Target, a DUF19 domain-containing protein from Araneus ventricosus: MKTKLCIASLLSFLILYGDCNVSQNFNDEKVVSCYLHFLCDLHETDPVYQLVEESTDKVKVKFWEIMKEVYDAIDGQSREDFELYKVTICNYTEEGRKASVNEFASLGFEYGLAACVNPYSKLCKEGNDFIMRAAAYVKGITESDECK

Starting antibody Fv: VH: EVQLQESGPSLVKPSQTLSLTCSVTGDSITKRLWSWIRKFPGNKLEYMGYILGEELTFYHPSLKSRISITRDTSKNQHYLQLSSVTTEDTATYYCANLHKGYWGEGTLVTVSA VL: DIVLTQSPATLSVTPGDSVSLSCRASQSGVTALHWYQQKSHESPRLLIKYVDVRMSGIPSRFSGSGSGTDFTLSINSVETEDFGMYFCQQNNNRLYTFGGGTKLEIK

Predicted starting complex, target first:
């Protein structure tokens, strides 16, 4: 993986940073399990939906394009489509949930690399902002009593 | 309905460059990861590489010195070039988006004198 | 690279039989394991994504299972249209790899 993009995204969440150095599967397993617990067991959709909604239009469009690529049932980008995403993924087996989240993260990383071919572009900066806010969210839930 | 169609020569001489086109209808090539895969005689599938976005590419390490994947957004096409071919490059070549499971029909390319 | 080993290489059955096709990964950490069907002169058709998620329009007689390094595609009551090649495929760190395939043929 490209060291210079990792440096440009150094404040990015460990999922993307881990991909720059080593296989993300081992570094991300606790994060993925915690995210799925909050989504499927605690039914907490608002924080993640708000991370997306607070993003710029170009970042939101990219988020939903990836969502549609990973999850066959998703065709729109509304609040209702986010609830459909939750229902869809939470009906998978535990392995299917993890696999699909890893695919989403992997595609998000590849789209981030593409956006940051020019690391000073507006799209790169806006994508990194989303990634940093998402990283803060997952760090918070991973350190909570629900995921220790 | 997304459709992919490979096109290009079916016969290429050794040491030449193999050039193939993937034409995509029903989706924009700028918004998805587009891959090339080949199937050798004997049914072995080999992943070759992808292109994404503004020319972010990934090439399988075994091919990295010989492969180029490019695009033309105005034609909604992406292209494979494989240089210095040998008879071992004889295969059916597919373009695909592996995440949605979209595959072209494939095109057989034979490398022979 | 993660090597996917499919067995058996050929499986001869009578329509109505139920079968299991095996895919074994050379290492753990397979993040996405998919199953394809390819009939003669056709492109690959994605049957199952993420180990066990059946794609829209795929008959319920197809199911997937497994974890770790051992994955299985099951076909309950094989129909004549099911004969052909079956591949598993994994996606790990962009080095996508495919199994060698299992040919399902009429006995």
């Amino acid at each position: 993986m490209k060291t210079k993009l990792c440096i440009a995204s150094l404040l990015s969440f460990l999922i993307l940073y881990g991909d720059c150095n080593v296989s993300q599967n081992f570094n991300d397993e606790k994060v993925v399990s915690c995210y799925l617990h909050f989504l499927c067991d605690l039914h907490e959709t608002d924080p993640v939906y708000q991370l997306v909604e607070e993003s710029t239009d170009k970042v939101k469009v990219k988020f939903w394009e990836i969502m549609k690529e990973v999850y066959d049932a998703i065709d729109g980008q509304s609040r209702e489509d986010f609830e459909l995403y939750k229902v869809t993924i939470c009906n998978y087996t535990e392995e299917g949930r993890k696999a699909s989240v890893n695919e989403f993260a992997s595609l998000g990383f590849e789209y981030g690399l593409a956006a940051c071919v020019n690391p000073y572009s507006k799209l790169c900066k806006e994508g990194n902002d989303f990634i940093m806010r998402a990283a803060a969210y997952v760090k918070g839930i991973t350190e909570s009593d629900e995921c220790k | 309905e997304v459709q992919l169609q490979e096109s290009g020569p079916s016969l290429v001489k050794p040491s030449q460059t193999l050039s193939l086109t993937c034409s995509v209808t029903g989706d924009s090539i700028t918004k998805r990861l587009w891959s090339w895969i080949r199937k050798f005689p004997g049914n072995k599938l080999e992943y070759m590489g992808y292109i994404l976005g503004e020319e972010l590419t990934f090439y399988h390490p075994s091919l990295k010195s010989r492969i180029s994947i490019t695009r033309d957004t105005s034609k909604n096409q992406h292209y494979l070039q494989l240089s210095s071919v040998t008879t071992e490059d004889t295969a059916t070549y597919y373009c695909a988006n592996l995440h949605k499971g979209y595959w072209g029909e494939g095109t057989l390319v034979t490398v022979s004198a | 690279d993660i090597v996917l080993t499919q067995s058996p290489a050929t499986l001869s059955v009578t329509p109505g039989d139920s079968v299991s096709l095996s895919c074994r990964a050379s290492q753990s950490g397979v993040t996405a394991l998919h199953w394809y069907q390819q009939k003669s002169h056709e492109s690959p058709r994605l049957l199952i994504k993420y180990v066990d998620v059946r794609m829209s329009g795929i008959p319920s007689r197809f199911s997937g299972s497994g974890s770790g390094t051992d994955f299985t595609l099951s076909i309950n009551s094989v129909e004549t249209e099911d004969f052909g090649m079956y591949f598993c495929q994994q996606n790990n760190n962009r080095l996508y790899t495919f199994g060698g395939g299992t040919k399902l043929e009429i006995k």

The site was mostly helical. Target glutamates E65, E69, E103 and E110 lay among the nonpolar side chains of A99, L107, L113, A114 and V117, with D72, Y92 and T93 on loops. Antibody residues are marked HC (heavy chain) or LC (light chain), and unmarked residues belong to the target. Numbering is sequential along each chain. All structures and binding effects were computed, not measured.

## Round 1: HC position 53

HC G53D, in CDR-H2, was predicted to bind far more weakly than the starting design. The glycine had only grazed A114. The mutant could not be placed reliably on the target, so contacts did not explain the loss.

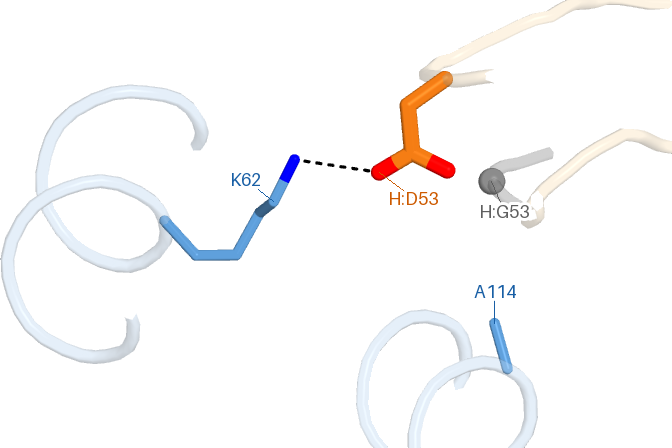
HC G53D near K62 and A114, with the old residue gray, the new one orange and target residues blue. Each close-up shows one of several predicted models, with close polar atoms joined by dashes; the text goes by what most predictions agree on, which may be fewer bonds.

## Round 2: HC position 56

HC L56I, also in CDR-H2, made a much poorer predicted binder. Leucine had rested against L113 and A114, and the mutant gave no trustworthy complex. Isoleucine is similarly hydrophobic but branches closer to the backbone, which suggested that shape mattered here.

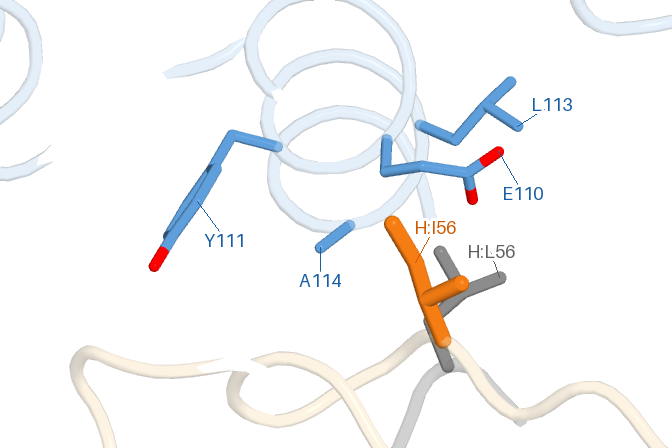
HC L56I overlaid on the earlier pose, beside E110, Y111, L113 and A114.

## Round 3: Lysines and LC position 50

HC K31T/K100R with LC K49A/Y50T was predicted to bind much more weakly. HC K31 and HC K100 had formed salt bridges with E65 and D72, respectively, while both LC residues had hydrogen-bonded to the backbone of V70. The new binding mode was uncertain. Losing positive charge and an aromatic ring plausibly hurt, but no mutation was isolated.

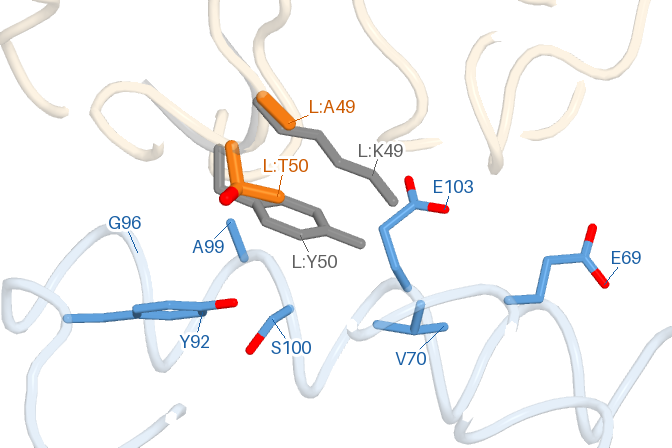
LC K49A/Y50T on the earlier pose, with E69, V70, Y92, A99 and E103.

## Round 4: Across the LC loops

Combining LC A32L/Y50P/N93A/R94K gave a far poorer predicted binder, with no dependable placement. LC Y50 had covered V70, A99, S100 and E103, and LC R94 had paired with E110. The other two positions had made little or no contact. Proline removes the aromatic ring and constrains the backbone, making it one possible cause.

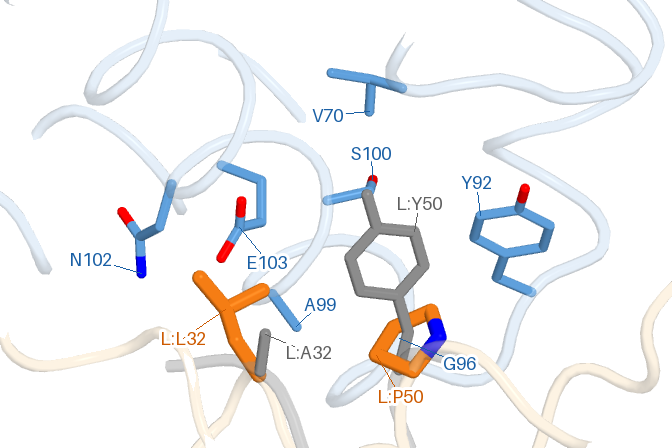
LC A32L/Y50P superimposed on the earlier pose, near V70, A99, S100 and E103.

## Round 5: LC position 56

LC S56G, in CDR-L2, was predicted to bind about as tightly as the start and was not kept. Serine's faint contact with D72 disappeared, while LC T31 gained a hydrogen bond to N102. The serine side chain appeared to contribute little in this design.

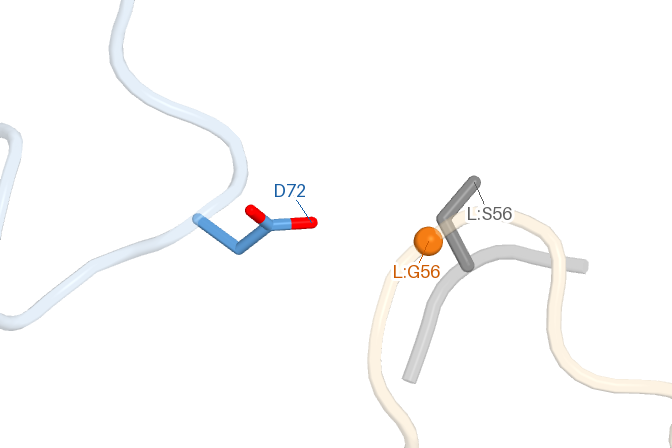
LC S56G beside D72.

## Round 6: HC position 56 again

With HC L56N, the antibody was predicted to bind far more weakly. No reliable complex emerged, but a small polar amide was probably a poor substitute for leucine against the nonpolar L113 and A114.

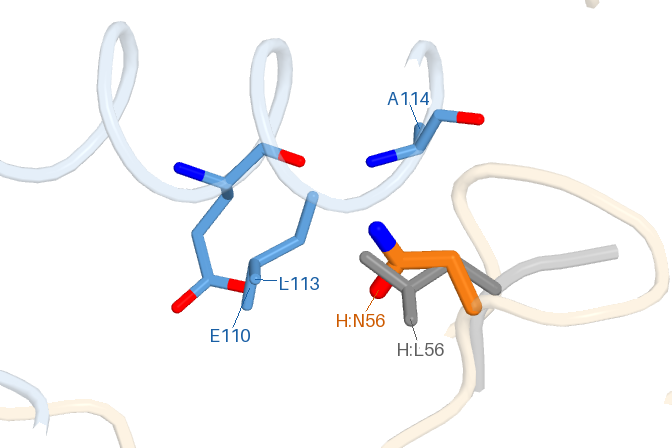
HC L56N laid over the earlier pose, with E110, L113 and A114.

## Round 7: The HC loops and CDR-L1

HC K31Y/Y50N/N97D with LC A32I was a much poorer predicted binder. The original HC residues had made polar bonds to E65, E110 and E69, respectively. The variant's position was unresolved, but removing a lysine and putting aspartate near E69 may have made the charges less complementary.

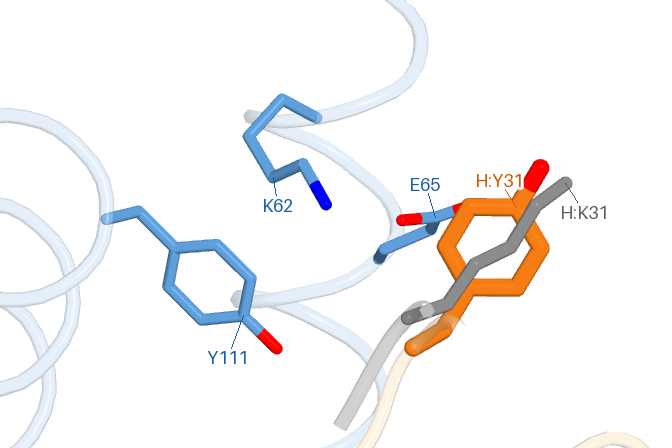
HC K31Y on the earlier pose, near K62, E65 and Y111.

## Round 8: LC position 32

LC A32L alone, in CDR-L1, was predicted to bind more tightly and became the best design so far. Alanine had scarcely reached E103, whereas leucine lay against both A99 and E103, probably filling spare room.

Elsewhere, the LC S56 backbone gained a hydrogen bond to D72. HC H99 lost its hydrogen bond to E103, and LC Y50 and LC D52 lost packing against V70 and T93, respectively. The result suggested that leucine alone had not caused the drop in round 4.

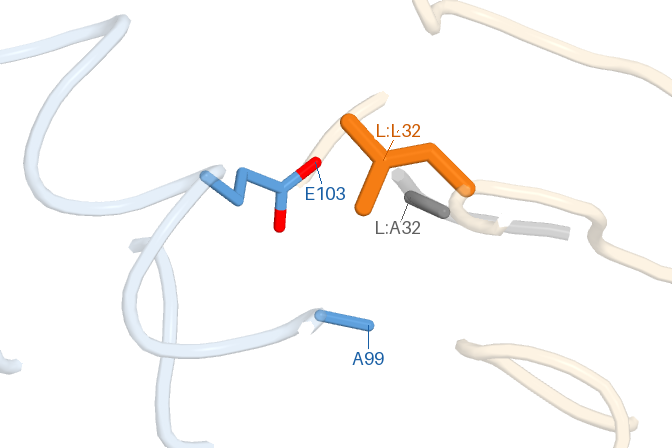
LC A32L with A99 and E103.

## Round 9: HC position 53 again

Adding HC G53D to the LC A32L design made a poorer predicted binder. Aspartate only brushed A114, as glycine had, although HC H99 regained its hydrogen bond to E103. The contacts offered no clear cause, though a charge without a partner may have carried a cost.

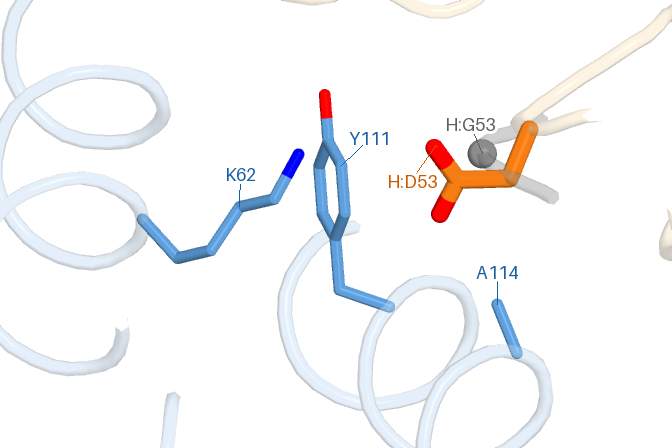
HC G53D near K62, Y111 and A114.

## Round 10: HC position 32

HC R32K, in CDR-H1, was predicted to bind more weakly. In the best design so far, arginine had lightly touched E65, E69 and Y111. Lysine grazed only E69 and Y111, and HC H99 again bonded to E103. Since the charge was unchanged, arginine's reach may have mattered.

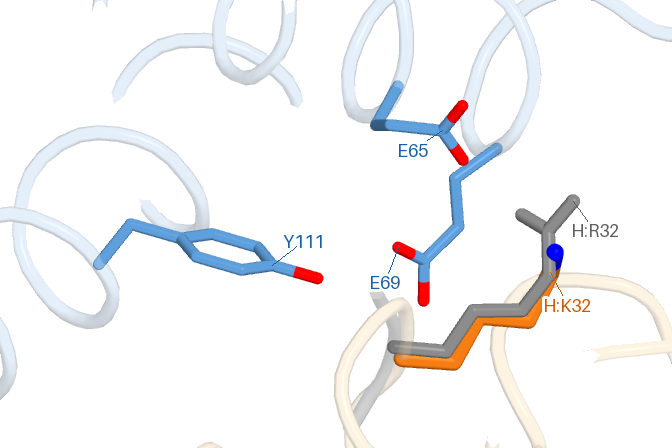
HC R32K beside E65, E69 and Y111.

## Round 11: Charges on both chains

A far poorer predicted binder came from HC L52R/L56R with LC K49D/Y50K. The leucines had covered E110, Y111, L113 and A114. By now, the framework residue LC K49 formed a salt bridge with E103, to which LC Y50 also hydrogen-bonded. The variant could not be positioned with confidence. Charges in packed positions and an aspartate facing E103 were both plausible liabilities.

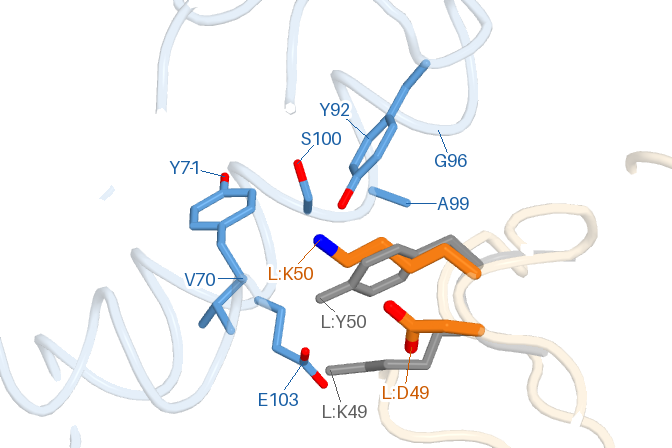
LC K49D/Y50K overlaid on the earlier pose, with V70, Y92, A99, S100 and E103.

## Round 12: LC position 50

LC Y50H, in CDR-L2, was predicted to bind more weakly. Histidine kept tyrosine's contacts with A99 and S100 and its hydrogen bond to E103, but no longer rested on Y92. HC H99 also gained a hydrogen bond to E103 as LC N91 lost one. The larger ring seemed to span this surface better.

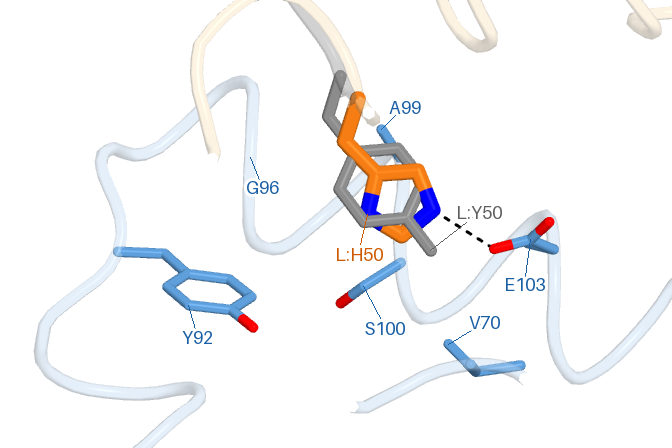
LC Y50H among Y92, A99, S100 and E103.

## Round 13: HC position 30

HC T30F, in CDR-H1, produced a much poorer predicted binder. Threonine had made only glancing contact with K62. The bulky ring may not have fitted, but without a credible complex the cause remained unclear.

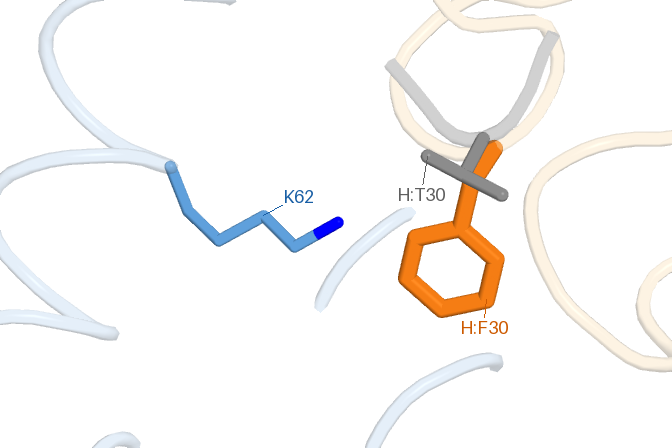
HC T30F on the earlier pose, next to K62.

## Round 14: CDR-H1, CDR-H2 and CDR-L2

HC I29V/G53D/L56Y with LC V51I was a better predicted binder, and all four mutations were carried forward alongside LC A32L. HC Y56 preserved leucine's packing against L113 and A114 and extended it to E110, with which it also formed a hydrogen bond. HC D53 still only grazed A114, and HC position 29 and LC position 51 had no steady contact before or after.

HC R32 gained a hydrogen bond to the E65 backbone, while LC M55 and LC S56 lost contacts with D72. Tyrosine's broad ring was the most visible explanation for the gain, but it was never tested alone.

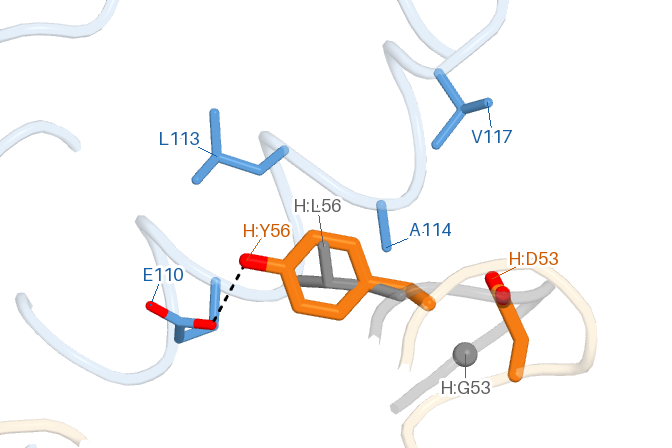
HC G53D/L56Y with E110, L113, A114 and V117.

## Round 15: CDR-H2 and CDR-L1

HC Y50S/D53S/E55I with LC H34N was predicted to bind far more weakly than the round 14 design. HC Y50 had hydrogen-bonded to E110, whereas the others had only skimmed A114, V117 and E103. Serine may have been too short to reach E110, although the modelled complex was too uncertain to tell.

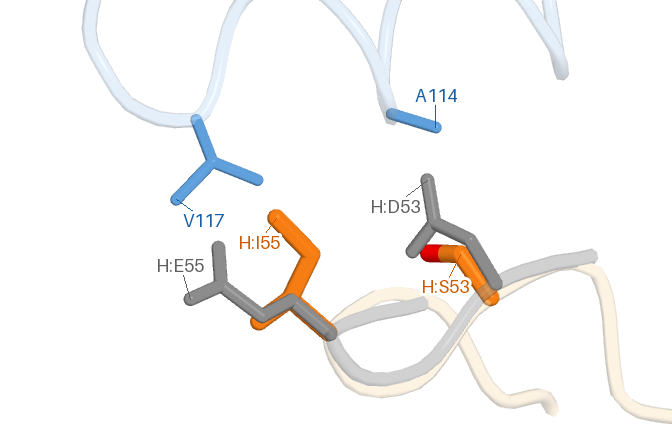
HC D53S/E55I near A114 and V117.

## Round 16: CDR-H1 and CDR-L2

HC L33R with LC Y50F/D52Y/V53I gave a much poorer predicted binder, lacking a reliable binding mode. HC L33 had made a backbone hydrogen bond to E69, and LC V53 had leaned on Y92. The mutations also removed the LC Y50 hydroxyl and the LC D52 carboxylate, so lost hydrogen bonds to E103 and T93 may have contributed.

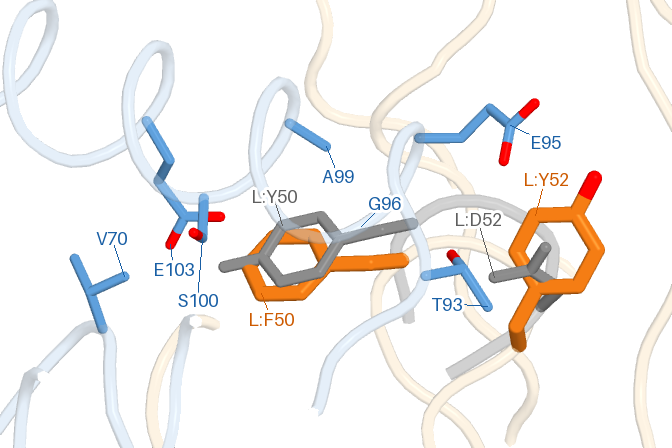
LC Y50F/D52Y with T93, A99, S100 and E103.

## Round 17: HC position 55

HC E55G, in CDR-H2, was predicted to bind more tightly and was kept. Glutamate had just reached V117, and glycine made no lasting contact, so the gain appeared indirect. HC D53 formed a salt bridge with K62, HC L33 settled against L107, and HC N97 against E69. Meanwhile, HC Y56 lost its hydrogen bond to E110 and HC H99 its packing against E69. Glycine may have let the loop adjust, or removing a negative charge may have suited the acidic site.

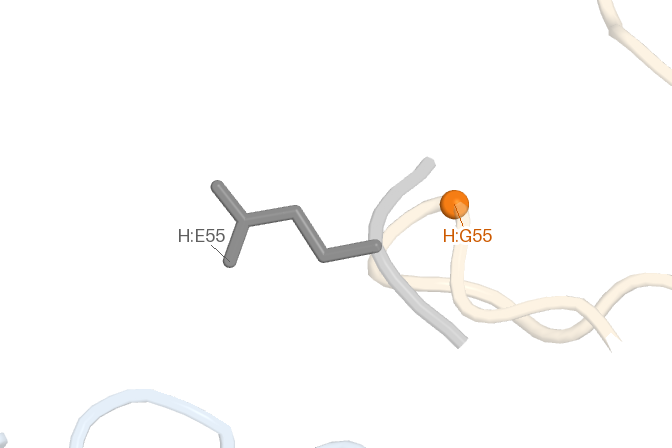
HC E55G, with the previous binder overlaid on the new pose and no target residue close enough to draw.

## The final design

The round 17 design was the best overall and a far better predicted binder than the start. It carried HC I29V/G53D/E55G/L56Y and LC A32L/V51I, and its interface was modelled with confidence.

Final sequence: VH: EVQLQESGPSLVKPSQTLSLTCSVTGDSVTKRLWSWIRKFPGNKLEYMGYILDEGYTFYHPSLKSRISITRDTSKNQHYLQLSSVTTEDTATYYCANLHKGYWGEGTLVTVSA VL: DIVLTQSPATLSVTPGDSVSLSCRASQSGVTLLHWYQQKSHESPRLLIKYIDVRMSGIPSRFSGSGSGTDFTLSINSVETEDFGMYFCQQNNNRLYTFGGGTKLEIK

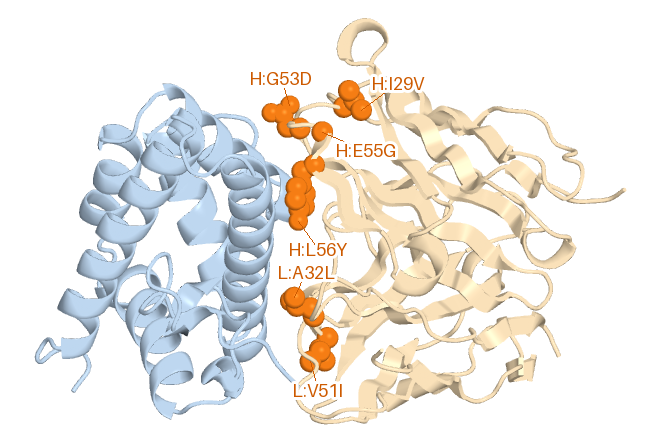
The final complex, with the target pale blue, the antibody pale orange and side chains that differ from the start as orange spheres.

## What the predictions favored

The predictions favored positive or hydrogen-bonding partners for the target's acids. HC R32 paired with E65, HC K100 with D72, LC K49 with E103 and LC R94 with E110. Hydrogen bonds linked HC N97 to E69, HC Y50 to E110, and HC H99 and LC N91 to E103.

Packing was best served by leucine at LC 32 against A99, tyrosine at LC 50 spanning Y92 and E103, and a broad side chain at HC 56, finally tyrosine, over L113, A114 and V117. HC L33 and HC L52 covered L107 and Y111. Glycine was preferred to glutamate at HC 55, and the nearby HC D53, unfavorable as a single mutation, paired with K62 only after that change.

The single mutations to avoid were isoleucine or asparagine at HC 56, phenylalanine at HC 30, lysine at HC 32 and histidine at LC 50. Combinations that replaced polar partners of the target's glutamates were also predicted to bind far more weakly.